Reshaping a minibinder for a GyrI-like protein

The starting design is a helical, 81-residue minibinder that lies across helices and loops of a GyrI-like domain-containing protein from a Methanomicrobia archaeon.

Target: MVSKDSFTVDIKLVPELQVAYIPHGGPYKGDTGLFERLFERLFAWAGARNLLQPETKALAVYYADPEVTDESQLSMSVCITVPEGTEAGDSVDVMTLPDGTYAIAHFEIDQDEYEAAWNALYGLWLPESGYQPDNYRAPFELYLNDPREHPQHKHIVDIYLPLESR

Starting binder: SKFDKIVEKLKSLDELAREKGEKFERDVEENPDLTDEEIKEKLMGVVGGLLVMSQNIEDEEERERVAKGLMELQEEIREVN

Computed backbone of the complex, before any changes:
């Protein structure tokens, strides 16, 4: 169970990010094999093109709220950051994640706690924050570790929630 | 296979790279229909993923050593015919 005291939130103006991505429509919740396969394809694509650097970040962008969206209508993209000017190809596309104000929520969670983390951010933090979500930009997860390296196999992840300017 | 030296270098980098290299070897063994190009793509995906993960290594010298090794392996993989 993820409580309000188990994560921290920083509010920052975040610059735009250039990403290469593979979109996925349909069910994804709890499907770790799907995420592994999509990221492996993306890493192979980027490695072949000499696009991977130590500073490259991996992230997932979510386009629909799973709490209110039928599974057949869910949509997400696995992404990596890439240099400006990177060209699409071989079923990998390129887009810009917009700059702006984000709530950046830091979680250290078990594999089965991602839904609870999102619910805590939207249900516990956001109502008391004084901010409104910006519905024109998609939220995303930014992955900070491989949980197999963590002594307790925790997933260290930042959730980026776009906020309207005050 | 033509990738054996690369995989041995990979497995020597650190514990995570050893685990991923061993899993890669099992996956290839269990899928004998994979072409050399498919094996190359799979290995590049493994090495690329490890490079992204190398940022999590706390010790700066170890992080730089592992990242450099993975960058070199990417080049070696690209050069396999």
């Amino acid at each position: 169970m993820v409580s309000k005291d188990s994560f921290t939130v920083d509010i920052k103006l975040v610059p735009e990010l250039q990403v290469a991505y593979i979109p996925h429509g349909g069910p994804y919740k709890g499907d770790t094999g799907l995420f592994e396969r999509l990221f492996e394809r993306l890493f192979a694509w980027a490695g072949a093109r000499n696009l991977l650097q130590p500073e490259t970040k991996a992230l997932a962008v979510y386009y629909a709220d799973p709490e209110v969206t039928d599974e057949s209508q869910l949509s997400m993209s696995v992404c990596i950051t890439v240099p400006e000017g990177t060209e699409a190809g071989d079923s990998v596309d390129v887009m810009t994640l917009p700059d702006g104000t984000y709530a950046i929520a830091h979680f250290e969670i078990d594999q089965d706690e991602y839904e609870a983390a999102w619910n805590a951010l939207y249900g516990l933090w956001l109502p008391e924050s004084g901010y409104q979500p910006d519905n024109y930009r998609a939220p995303f997860e930014l992955y900070l570790n491989d949980p197999r390296e963590h002594p307790q196999h925790k997933h260290i992840v930042d959730i980026y929630l776009p906020l309207e300017s005050r | 296979s033509k990738f054996d030296k690369i995989v041995e270098k990979l497995k020597s980098l650190d514990e995570l790279a050893r685990e991923k290299g061993e899993k890669f070897e099992r996956d290839v063994e269990e899928n004998p229909d994979l072409t050399d190009e498919e094996i190359k793509e799979k290995l590049m995906g493994v090495v690329g993923g490890l490079l992204v993960m190398s940022q999590n290594i706390e010790d700066e010298e170890e992080r730089e050593r592992v990242a450099k090794g993975l960058m070199e392996l990417q080049e070696e993989i690209r050069e396999v015919n």

The binder's third helix supplies much of the contact, setting Met44, Leu51 and Val52 against a largely nonpolar target patch that includes Phe43, Ala44, Leu52 and Pro54. Its second helix reaches the target's Asp146 and Glu149, and its fourth reaches the target's Gly47 and Asn50. All structures and outcomes here come from computer predictions of the interface, with nothing measured. Each mutant is compared with the baseline, the best design so far.

The first mutant has lysine in place of Leu16, which rests on the target's Asp146 and Glu149, and glutamate in place of Gly49, which grazes the target's Phe43. This form is predicted to grip far less tightly. No reliable binding position emerges, perhaps because a charged side chain fits poorly beside Phe43, though either mutation could be responsible.

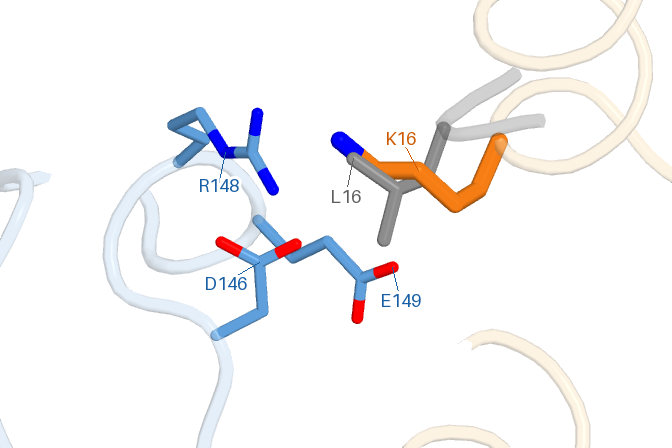
Lysine in place of Leu16 near Asp146, Arg148 and Glu149, with the old side chain gray, the new one orange and target residues blue. These views use one predicted model apiece and draw its polar contacts as dashes; only those that persist from model to model count as bonds in the text.

Next come asparagine in place of Gly45, which skims the target's Glu40, Phe43 and Ala44, and valine in place of Ala67, which meets the target's Pro54. For this variant, computed binding strength shrinks sharply. Its placement becomes uncertain, suggesting that at least one site lacks room.

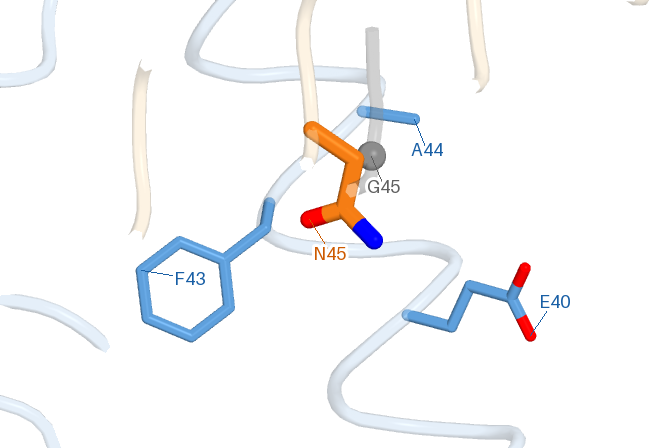
Asparagine in place of Gly45, by the target's Glu40, Phe43 and Ala44.

Tyrosine in place of Leu16, against the target's Asp146 and Glu149, is paired with arginine in place of Lys23, which has no lasting contact. The thing to know about this pair is that it strengthens the predicted interaction, so it becomes the baseline. Tyr16 hydrogen-bonds to the backbone of the target's Glu149, while Arg23 forms a salt bridge with the target's Glu36. Either gain may outweigh Arg23's closeness to the target's positive Arg148.

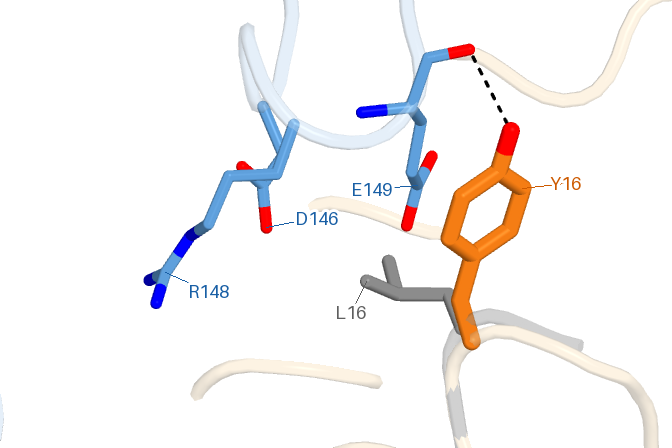
Tyrosine in place of Leu16, by the target's Asp146, Arg148 and Glu149.

Valine now goes in place of Arg23 and tyrosine in place of Lys42, residues that pair with the target's Glu36 and Glu40, respectively. The modelled grip is much looser. Both salt bridges vanish, and their combined loss plausibly explains the drop.

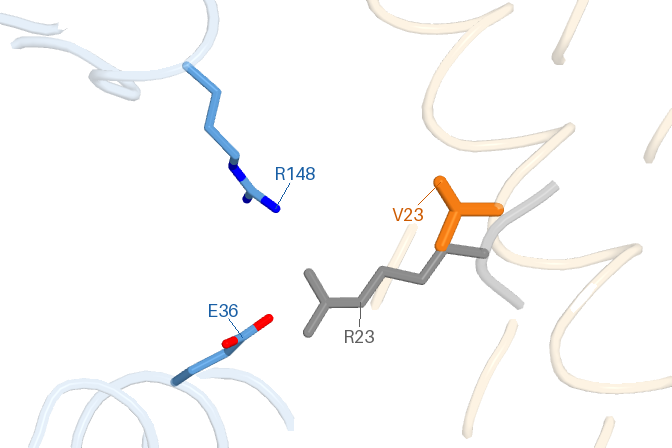
Valine in place of Arg23, with the target's Glu36 and Arg148.

Leucine in place of Ala67 enlarges a side chain facing the target's Pro54. Predicted binding strength falls. Leu67 still meets the proline, but the binder's Leu51 no longer does, so the extra bulk seems to displace a useful neighbor.

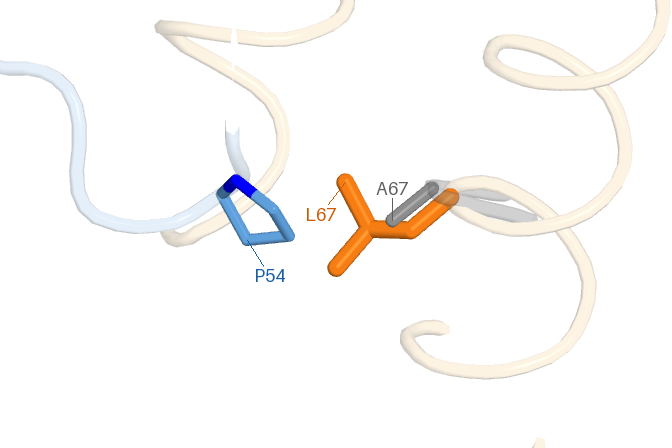
Leucine in place of Ala67, by the target's Pro54.

Another mutant puts phenylalanine in place of Lys20, near the target's Arg148, and tyrosine in place of Arg78, which hydrogen-bonds to the target's Asn50 and the backbone of its Gly47. Together they greatly weaken the computed interaction. The complex is too uncertain to read contacts from, but tyrosine is probably a poor substitute for arginine's several hydrogen-bond donors.

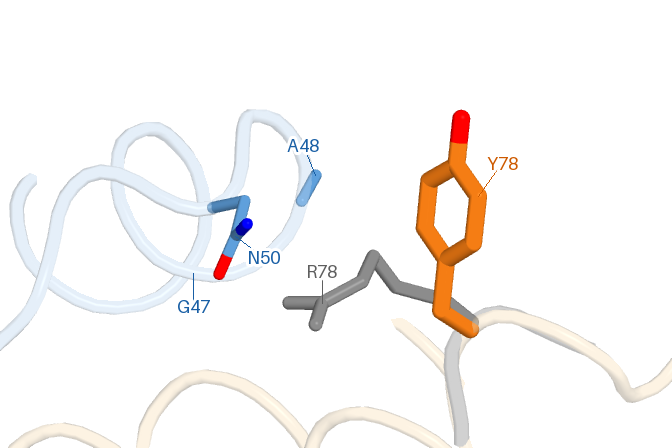
Tyrosine in place of Arg78, overlaid on the earlier design's pose by the target's Gly47, Ala48 and Asn50.

Histidine in place of Tyr16 changes the ring that bonds to the backbone of the target's Glu149. This form is expected to grip more tightly, and it becomes the baseline. His16 stays against Glu149 without that hydrogen bond, so the contacts do not explain the gain.

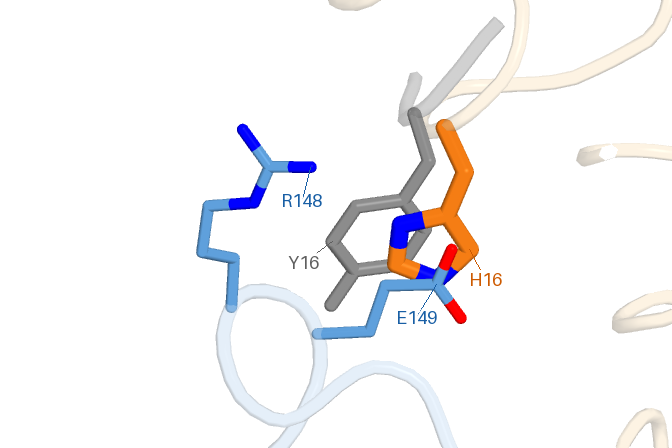
Histidine in place of Tyr16, by the target's Arg148 and Glu149.

Next are asparagine in place of Ala17, which has no regular target partner, and leucine in place of Lys20, which in this baseline pairs with the target's Asp146 close to its Arg148. Modelled binding strength grows, and both mutations are kept. Asn17 also lacks a partner, while Leu20 leans on Arg148. Swapping repulsion for nonpolar contact may be worth more than the lost salt bridge.

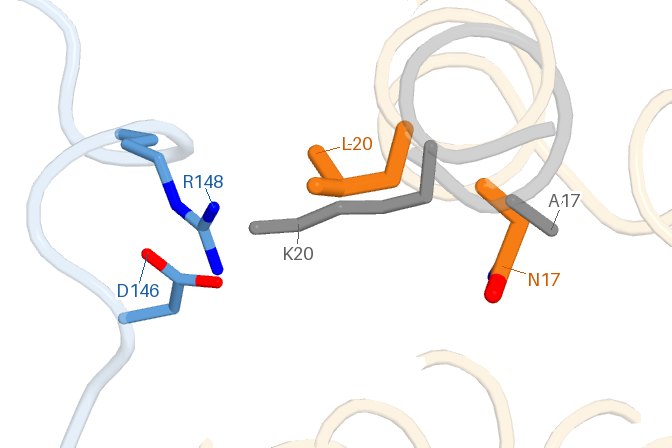
Leucine in place of Lys20 and asparagine in place of Ala17, with the target's Asp146 and Arg148.

Threonine in place of Leu20, against the target's Arg148, comes with leucine in place of Gly45, beside the target's Glu40, Phe43 and Ala44. The pair severely weakens the predicted interaction and leaves no dependable binding arrangement. Crowding at position 45 would fit the earlier asparagine result too, although neither mutation there is tested alone.

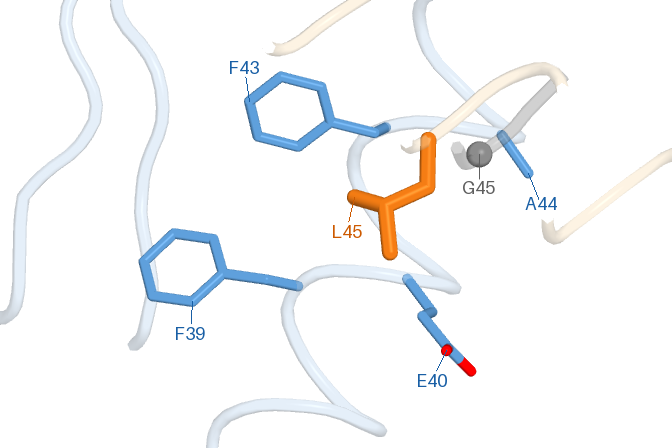
Leucine in place of Gly45, by the target's Phe39, Glu40, Phe43 and Ala44.

Histidine goes in place of Gly48, which brushes the target's Phe43 and Leu52, and leucine in place of Gln74, which lightly meets its Gly47 and Leu52. This binder is predicted to hold far less tightly. Where it sits is unclear, but a ring in glycine's narrow space could push the helices apart.

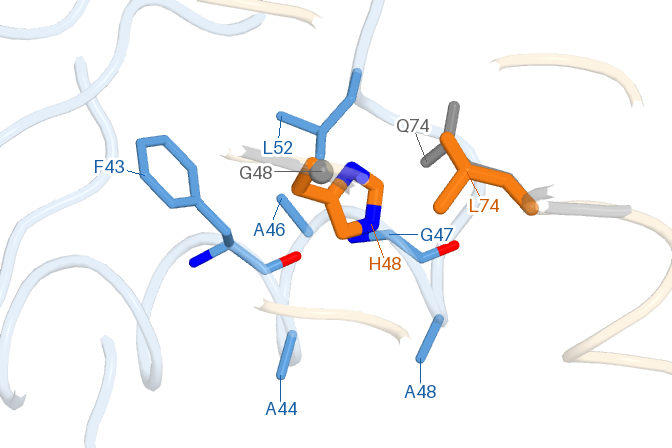
Histidine in place of Gly48 and leucine in place of Gln74, overlaid on the earlier design's pose by the target's Phe43, Gly47 and Leu52.

Tryptophan in place of Gln55 alters a residue that now only grazes the target's Pro54. For this variant, expected binding strength declines. Trp55 reaches the target's Leu144, and the binder's Asn56 gains a hydrogen bond to that residue's backbone, leaving the loss unexplained.

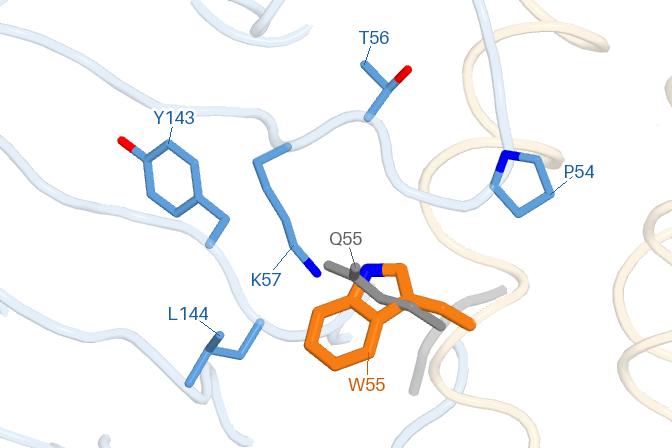
Tryptophan in place of Gln55, by the target's Pro54, Tyr143 and Leu144.

Aspartate in place of Asn56, which touches the target's Asn145, accompanies tyrosine in place of Arg78, which engages its Gly47, Ala48 and Asn50. This combination weakens the modelled interaction greatly. Asp56 brings negative charge near the target's Glu149, and Tyr78 keeps only the Ala48 contact. Repulsion and lost hydrogen bonds could both contribute.

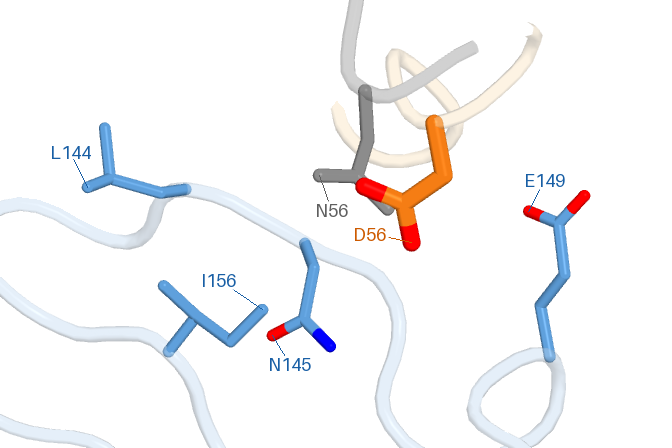
Aspartate in place of Asn56, by the target's Leu144, Asn145 and Glu149.

Glutamine in place of Asn81 lengthens the binder's terminal side chain, which has no consistent target contact. The predicted grip is about as tight, and the baseline stays. Gln81 finds no partner either, which likely explains why.

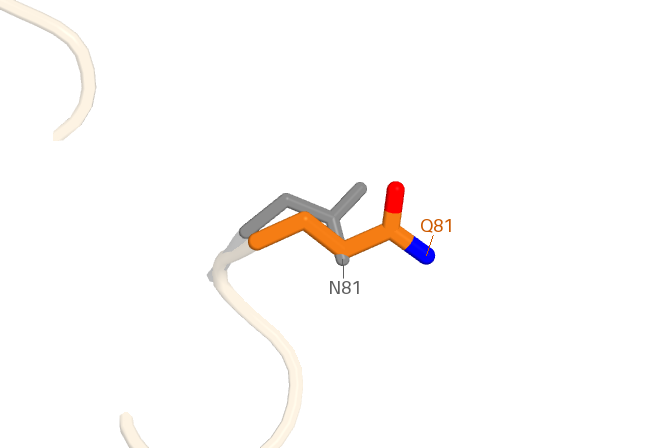
Glutamine in place of Asn81, with no target residue close enough to draw.

Histidine in place of Arg23, the partner of the target's Glu36, comes with asparagine in place of Val46, which skims its Glu40. Computed binding strength persists at about the same level, so neither is kept. The salt bridge disappears, but Asn46 hydrogen-bonds to Glu40 and the binder's Val52 picks up the target's Lys57, possibly compensating.

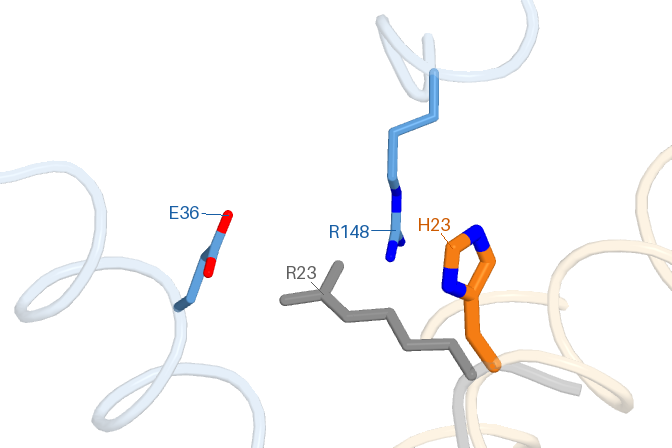
Histidine in place of Arg23, with the target's Glu36 and Arg148.

Asparagine in place of Asp14, currently without a stable contact, joins methionine in place of Gln74, just touching the target's Gly47 and Leu52. These mutations strengthen the predicted interaction and enter the baseline. Met74 settles against Leu52, a plausible nonpolar match. Asn14 grazes the target's Glu149, where a neutral side chain may suit better than an acid.

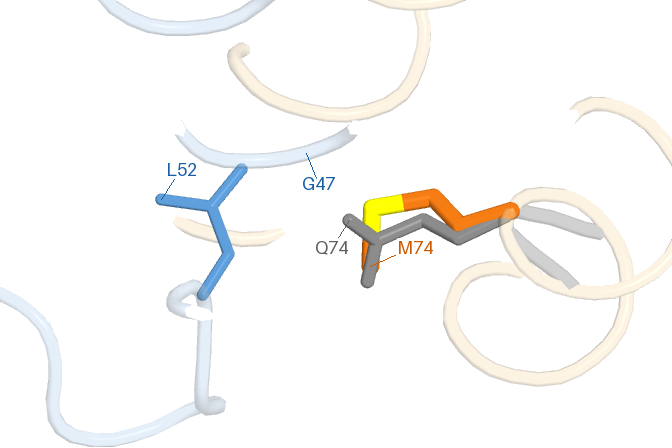
Methionine in place of Gln74, by the target's Gly47 and Leu52.

The best design carries Asn14, His16, Asn17, Leu20, Arg23 and Met74, and is predicted to bind far better than the start. In its confidently modelled interface, His16 also hydrogen-bonds to the target's Asp146.

Final binder: SKFDKIVEKLKSLNEHNRELGERFERDVEENPDLTDEEIKEKLMGVVGGLLVMSQNIEDEEERERVAKGLMELMEEIREVN

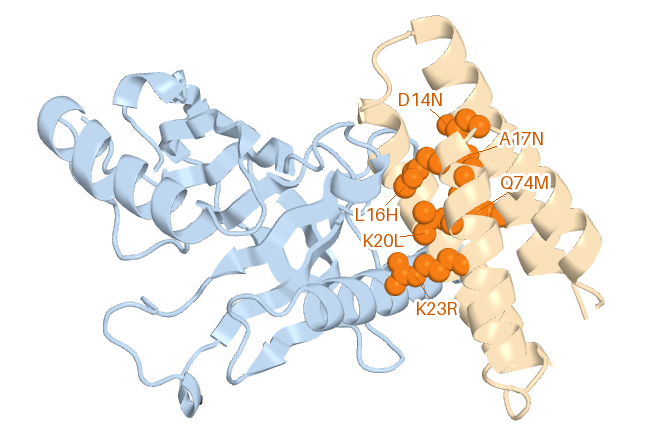
The final complex, with the target pale blue, the binder pale orange and side chains that differ from the start as orange spheres.

For this target, the predictions favor a nonpolar center, with binder Met44, Leu51, Val52, a small Ala67 and Met74 covering the patch around the target's Phe43, Leu52 and Pro54. Around it, they favor positive side chains at binder positions 23 and 42 for the target's Glu36 and Glu40, and arginine at 78 to hydrogen-bond with its Gly47 and Asn50. Facing the target's stretch from Leu144 to Glu149, they favor histidine at 16, leucine at 20 and neutral amides at 14 and 56.

The predictions disfavor leucine at binder position 67 and tryptophan at 55. They also suggest keeping glycine at 45, 48 and 49, although that advice, like much of the rest, rests on paired mutations.